# Interface edits in a minibinder against a Cytophagales leucine-rich repeat protein

Target, a leucine-rich repeat protein from Cytophagales (possibly a single domain of it): MSPAIFDKGNISFFSLRRNFISSFPEIDKNNTELKVLNLENNNLNELPNSFVNFDSLQYLNISYNQFKEFPEVLFKLKNLKQLDISHNNLQLTKEELREISEKFQGKVNIQY

Starting minibinder, 72 residues: MSLREKYVKILNRKKGEIPVSDEEIDRFMENFDENYNEASLKLFKIFAAKMSSPKEKVLFAALAELMEEELQ

Backbone model:
Amino acid sequence: MSPAIFDKGNISFFSLRRNFISSFPEIDKNNTELKVLNLENNNLNELPNSFVNFDSLQYLNISYNQFKEFPEVLFKLKNLKQLDISHNNLQLTKEELREISEKFQGKVNIQY
Amino acid sequence: MSLREKYVKILNRKKGEIPVSDEEIDRFMENFDENYNEASLKLFKIFAAKMSSPKEKVLFAALAELMEEELQ
Repeated sequence: MSPAIFDKGNISFFSLRRNFISSFPEIDKNNTELKVLNLENNNLNELPNSFVNFDSLQYLNISYNQFKEFPEVLFKLKNLKQLDISHNNLQLTKEELREISEKFQGKVNIQY
Repeated sequence: MSLREKYVKILNRKKGEIPVSDEEIDRFMENFDENYNEASLKLFKIFAAKMSSPKEKVLFAALAELMEEELQ
């Protein structure tokens, strides 16, 4: 644990894995330099439209949640490189997953 | 005093009669350890302000206060 050390050139990482979060709060457009967001193992079934304000986000883990539909706001994240959506309630066919990857222009590695 | 002890002192001031388990405290201390930076402080404050659950609001508010103290 590195409790007293603050690195002003910080790695833009945020993790709330293994919590009881059922809704992600609205994010102001003045947020943030986050490149990595880990929301694994919560109770999420949707993401707010303001999620677009994570415009530097490269890695998103929303595995082990309760998504029944693909969160379409993710298509607006222009720097996204890796997405883990495994172990949700999505029932995507292979063709639907390919269509999703095409909407990302093949730039996102999707773990399903 | 450990960070966990500091967190519990802050939390006890804020939670009133809301029960919080050791497991919940340990989970939030994991979140603190993983997120020790200014960007995360902003997010913890957003969560403290906007979560609907009084318990979650208090847990994040205490976490934000601890992080502000440690960032001094």

The site comprises a short target strand, S12 to S15, and the loop that follows. Target F14, L16, F24, P25 and I27 offer a nonpolar surface, while R17, R18, N19 and D28 supply polar partners. The binder approaches mainly through helices 2 and 3 and their connecting loop.

All structures and binding outcomes here are computed, and none is measured. Each mutant is compared with the parent, the best design up to that point.

## F47->H

Binder F47, in helix 3, rests against target F14, L16, F24 and P25. The histidine mutant underperforms the parent in silico. It cannot be placed reliably on the target, but a smaller, more polar ring probably suits this nonpolar patch poorly.

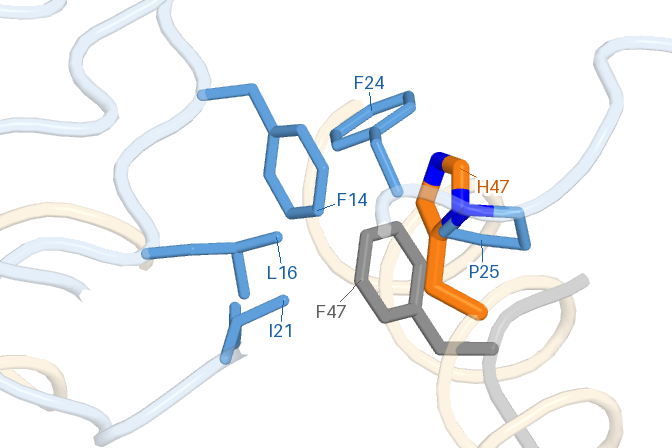
F47->H, with the old side chain in gray, the new one in orange, and target F14, L16, I21, F24 and P25 in blue. Throughout, dashed lines are the polar contacts of just the one model drawn; the text counts only contacts that most of the models share.

## N31->S + F60->M

Binder N31, in helix 2, touches target L16 and hydrogen-bonds to N19; binder F60, in helix 4, also touches target L16. In silico, the pair underperforms. No dependable binding geometry emerges. Either edit might loosen the cover over target L16.

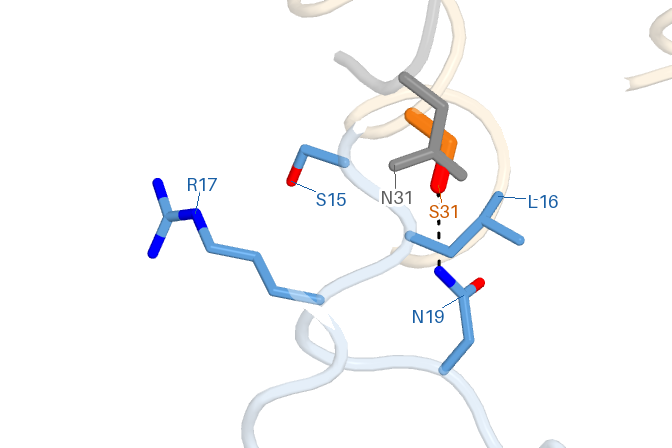
N31->S beside target S15, L16, R17 and N19.

## Y36->L + F44->R

Binder loop residue Y36 lies against target P3, A4 and I5, and binder F44, in helix 3, meets target F14. This mutant underperforms in silico, and its placement is uncertain. A charge beside target F14 is a plausible cost, although the two edits cannot be separated.

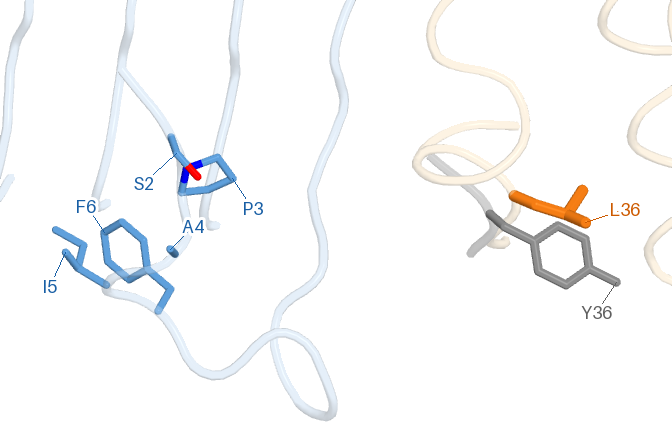
Y36->L near target P3, A4, I5 and F6.

## S40->R

Binder S40, in helix 3, hydrogen-bonds to the backbone of target F13 and touches F14. Arginine underperforms serine in silico. Its contacts are unresolved, but a long side chain may not fit so close to the strand.

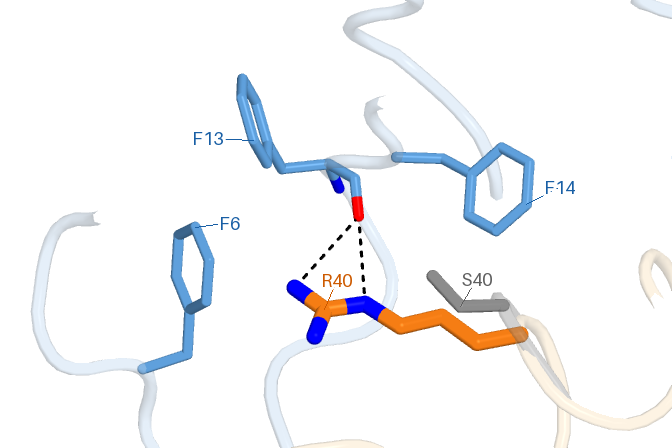
S40->R with target F6, F13 and F14.

## L43->A + F47->M

In binder helix 3, L43 contacts target F14 and F54, while F47 covers the patch around target F24. The double mutant underperforms in silico and has no trustworthy pose. Trimming one side chain and removing the other's ring probably leaves the nonpolar surface less well filled.

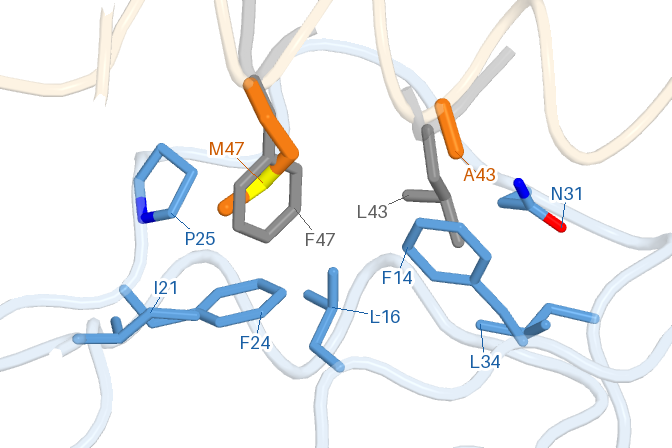
L43->A + F47->M among target F14, L16, F24, P25 and L34.

## N37->L

Binder N37, in the connecting loop, hydrogen-bonds to the backbone of target F13. With leucine here, the design underperforms in silico, so the starting sequence remains the parent. The new arrangement is uncertain, but leucine's inability to form side-chain hydrogen bonds may matter.

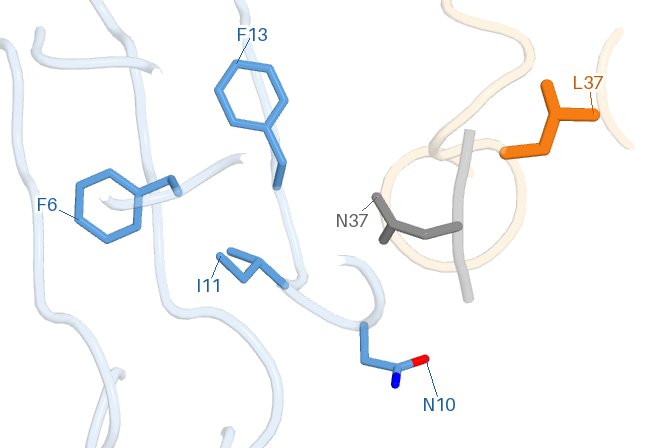
N37->L near target F6, N10, I11 and F13.

## L43->M + M51->S

Binder L43 contacts target F14 and F54, whereas binder loop residue M51 only grazes target S23 and P25. The mutant outperforms in silico and becomes the parent.

M43 retains both partners and adds target F24 and I27, while S51 makes no lasting contact. Binder F47 gains target I21, and binder E30 loses its salt bridge to target R18. Flexible methionine may follow the surface better than branched leucine, though neither edit is tested alone.

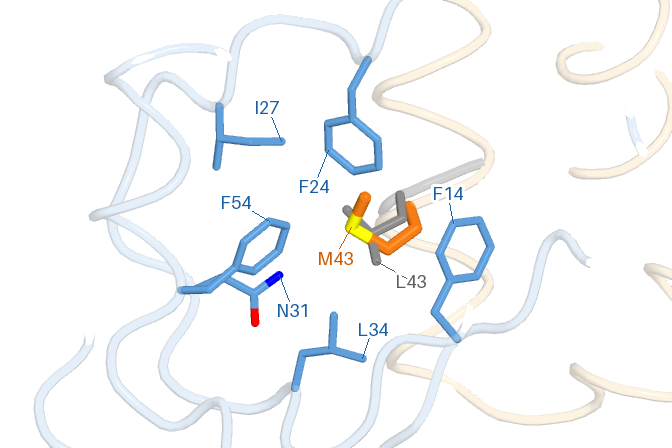
L43->M among target F14, F24, I27 and F54.

## F47->Y + K50->S

Binder F47 now touches target F14, L16, I21, F24 and P25, and binder K50, a turn further along, forms a salt bridge with target D28. The pair underperforms by a wide margin in silico. No reliable pose is available; burying a hydroxyl and removing a charge pair could both contribute.

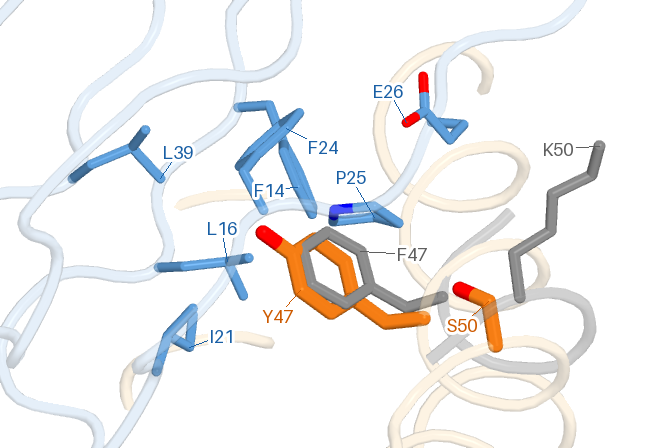
F47->Y + K50->S with target F14, L16, I21, F24, P25 and E26.

## E34->Q + F47->Y

Binder E34, in helix 2, hydrogen-bonds to target S15, and binder F47 occupies the nonpolar patch. In silico, this combination underperforms the parent. Q34 preserves the hydrogen bond, while Y47 loses target F24 but keeps its other partners. Both tyrosine mutants are consistent with a poorly accommodated hydroxyl, although neither isolates it.

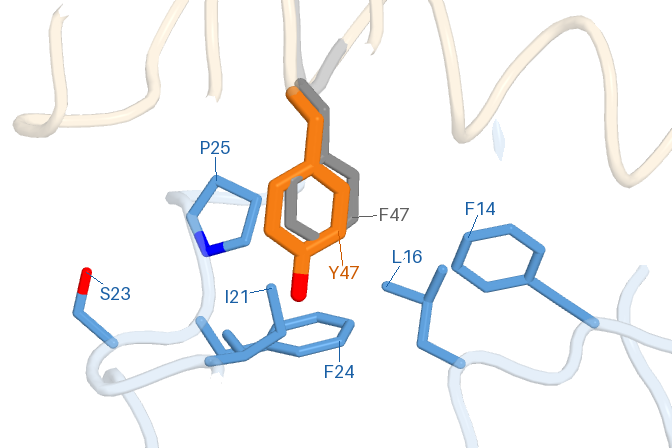
F47->Y beside target F14, L16, I21, F24 and P25.

## N31->F + F44->L

Binder N31 touches target L16 and hydrogen-bonds to N19, while binder F44 leans on target F14. The mutant underperforms in silico. Both replacements keep the nonpolar contacts, but target N19 loses the hydrogen bond and its packing against binder R27. A looser hold there may be responsible, as may the smaller side chain at binder position 44.

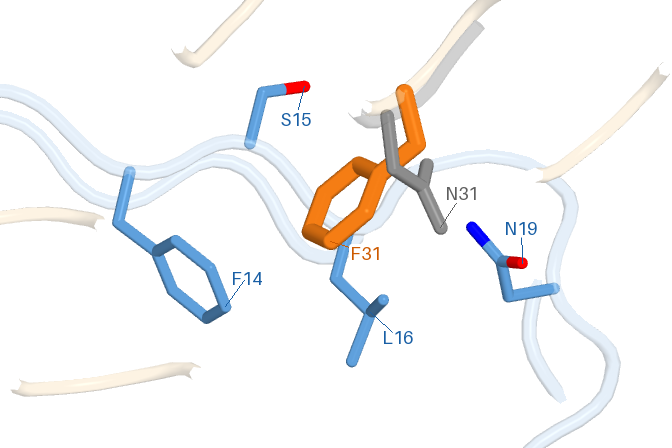
N31->F with target F14, S15, L16 and N19.

## M43->E + E56->R

Binder M43 lies among target F14, F24, I27 and F54; binder E56, in helix 4, just brushes target I21. Together the edits underperform in silico.

The binder shifts. E43 retains only target F14 from that group and hydrogen-bonds to target N31, while R56 bonds to the backbone of target N19 and F20. Binder E30 gains salt bridges to target R17 and R18, but binder E34 and N35 lose contacts with the strand. The new polar links apparently fail to offset the lost packing.

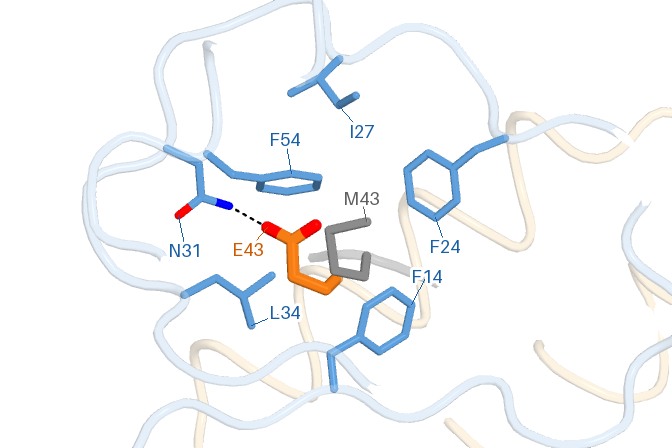
M43->E among target F14, F24, I27, N31 and F54.

## Y36->F + K50->R

Binder Y36 has no persistent target contact in this parent, and binder K50 pairs with target D28. The mutant outperforms in silico, and both edits are carried forward. F36 likewise makes no stable contact, while R50 keeps the salt bridge and adds a hydrogen bond to the backbone of target E26. Arginine's broader set of donors is a likely explanation, though F36 may contribute.

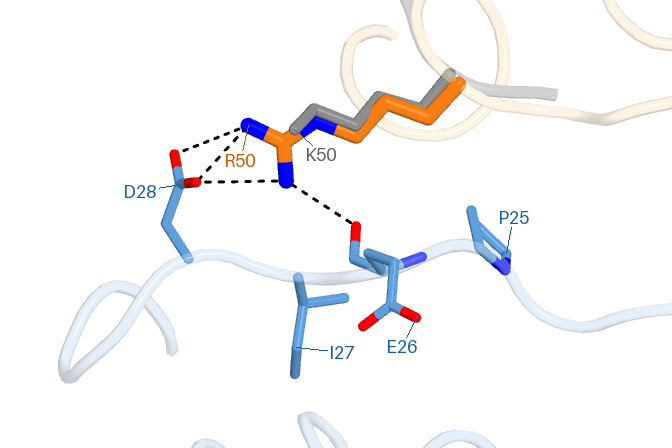
K50->R beside target P25, E26, I27 and D28.

## N31->T

Binder N31 contacts target L16 and hydrogen-bonds to N19. Threonine strongly outperforms it in silico, giving a new parent.

T31 keeps the hydrogen bond but gives up target L16. Elsewhere, binder E24 gains target F20 and binder M43 loses target F24. A compact, branched, polar residue may seat helix 2 better; the earlier serine lacks the branch and phenylalanine the polarity, though both came with other edits. The contacts alone do not explain so large a gain.

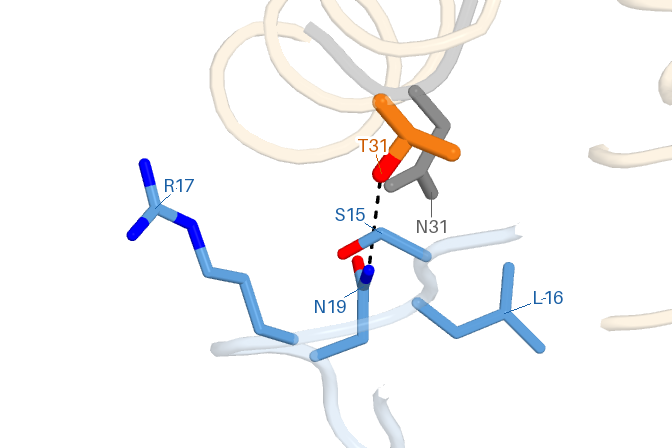
N31->T beside target S15, L16, R17 and N19.

## M43->R + R50->L

Binder M43 now meets target F14, L34 and F54, and binder R50 engages target E26 and D28. This pair underperforms in silico.

R43 keeps target F14, bonds to the I11 backbone and pairs with target E33, while L50 trades its polar links for contact with target P25. Further salt bridges form elsewhere. As with glutamate, a charge at position 43 seems a poor exchange for nonpolar packing, although losing R50 could matter as much.

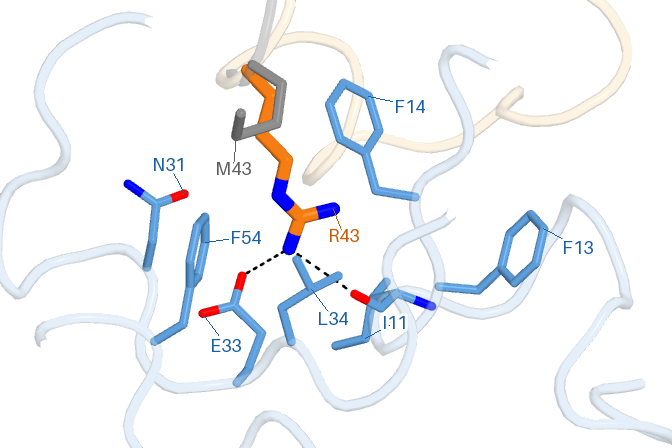
M43->R with target I11, F14, E33, L34 and F54.

## F47->D

In the current parent, binder F47 sits against target L16, F24 and P25. The aspartate mutant underperforms severely in silico and cannot be positioned with confidence. A short, charged side chain probably leaves the patch unfilled and is costly to remove from water.

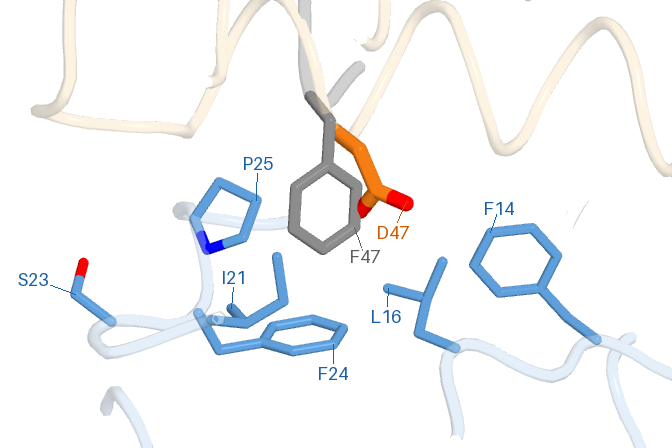
F47->D laid onto the parent's pose, near target F14, L16, F24 and P25.

## A39->L + S52->K

Binder A39, in helix 3, scarcely reaches target S12, and binder loop residue S52 hydrogen-bonds to target S23. In silico, the mutant outperforms the parent and replaces it.

L39 settles against target S12 and L34, whereas K52 only skims S23. Binder F28 gains target N19, and binder E56 bonds to the backbone of target S22. Leucine plausibly fills unused space, but the credit belongs to the pair.

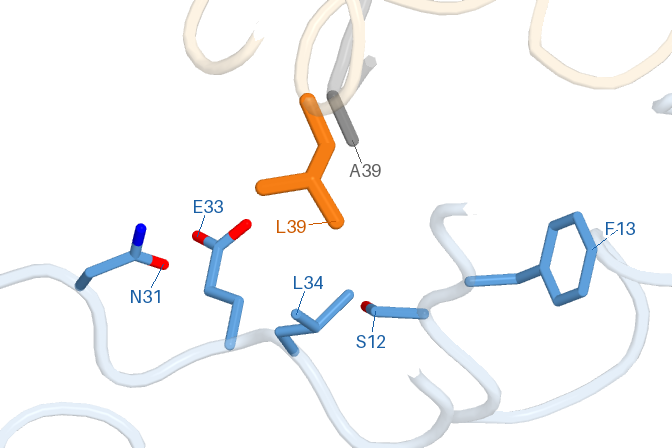
A39->L near target S12, F13, E33 and L34.

## F36->I + F47->L

Binder F36 has no regular partner, while binder F47 covers target L16, F24 and P25. The mutant underperforms heavily in silico.

I36 remains unengaged, and L47 touches target F14, L16 and P25 but misses F24. Binder R50 gains target P25, while the newly acquired contacts of binder F28 and E56 disappear. Position 47 may need ring shape as well as hydrophobicity, though isoleucine could also disturb the loop.

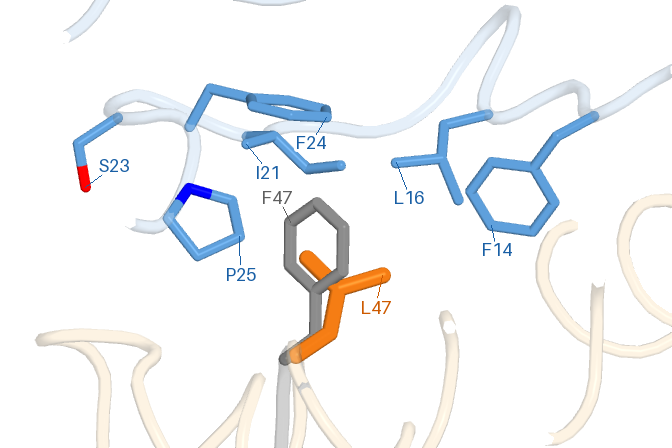
F47->L among target F14, L16, F24 and P25.

## E56->D

Binder E56 touches target I21 and hydrogen-bonds to the S22 backbone. The mutant roughly matches the parent in silico and is not kept. The shorter D56 loses the bond and hardly reaches target I21, while binder E23 gains target F20. Either the lost contacts matter little or the new one compensates.

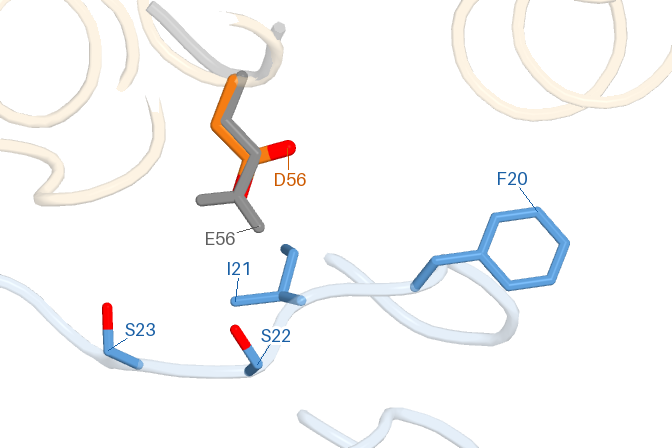
E56->D beside target F20, I21, S22 and S23.

## S40->M + E56->P

Binder S40 lies against target F14, and binder E56 contacts target I21 and S22. In silico, the pair greatly underperforms, with no credible pose. Methionine may crowd the strand, as suggested for arginine, and proline may distort helix 4.

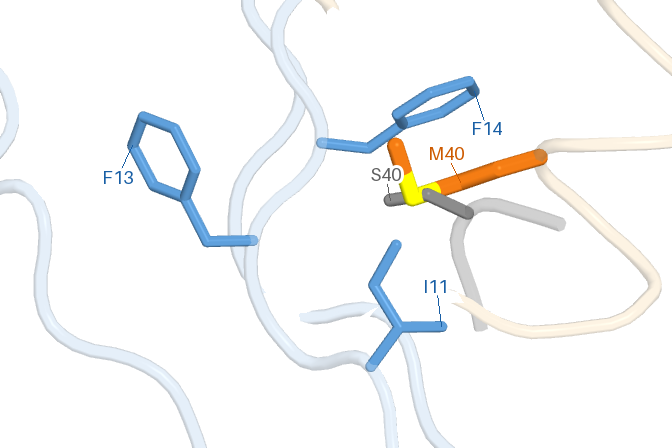
S40->M with target I11, F13 and F14.

## The final design and what the target favors

The best design overall carries N31->T + Y36->F + A39->L + L43->M + K50->R + M51->S + S52->K. It far outperforms the starting design in silico, and its interface is predicted with confidence.

Final sequence: MSLREKYVKILNRKKGEIPVSDEEIDRFMETFDENFNELSLKMFKIFAARSKSPKEKVLFAALAELMEEELQ

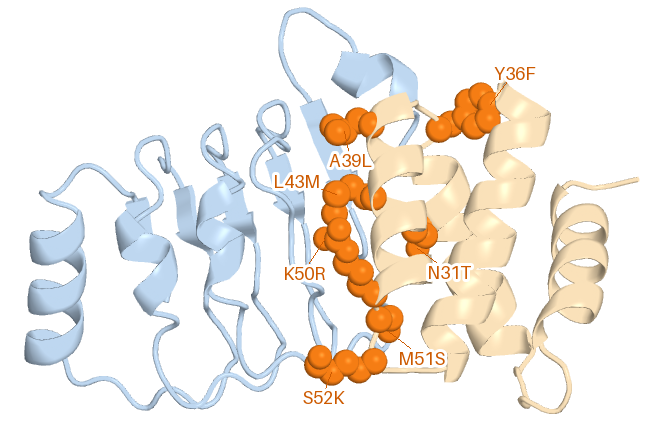
The final complex, with the target in pale blue, the binder in pale orange and side chains that differ from the start as orange spheres.

The predictions favor a nonpolar face on binder helix 3. F47 covers target L16, F24 and P25; M43 and F44 meet target F14; I46 lies against target P25 and I27; and L39 extends the face to target S12 and L34. Binder position 40 appears to need a small residue such as serine.

Around this core, the favored contacts are polar. Binder T31, the only edit to improve the design on its own, hydrogen-bonds to target N19. Binder E34 and N35 hold target S15, and binder R50 reaches both target D28 and the E26 backbone. Position 56 tolerates either acidic residue.

The predictions disfavor replacing binder F47, since every mutant that does so underperforms, and they also disfavor leucine at 37 and bulk at 40. Paired edits argue more tentatively against charge at 43 or 44 and against removing the positive charge at 50. On this target, extra salt bridges are not expected to make up for a less well filled nonpolar core.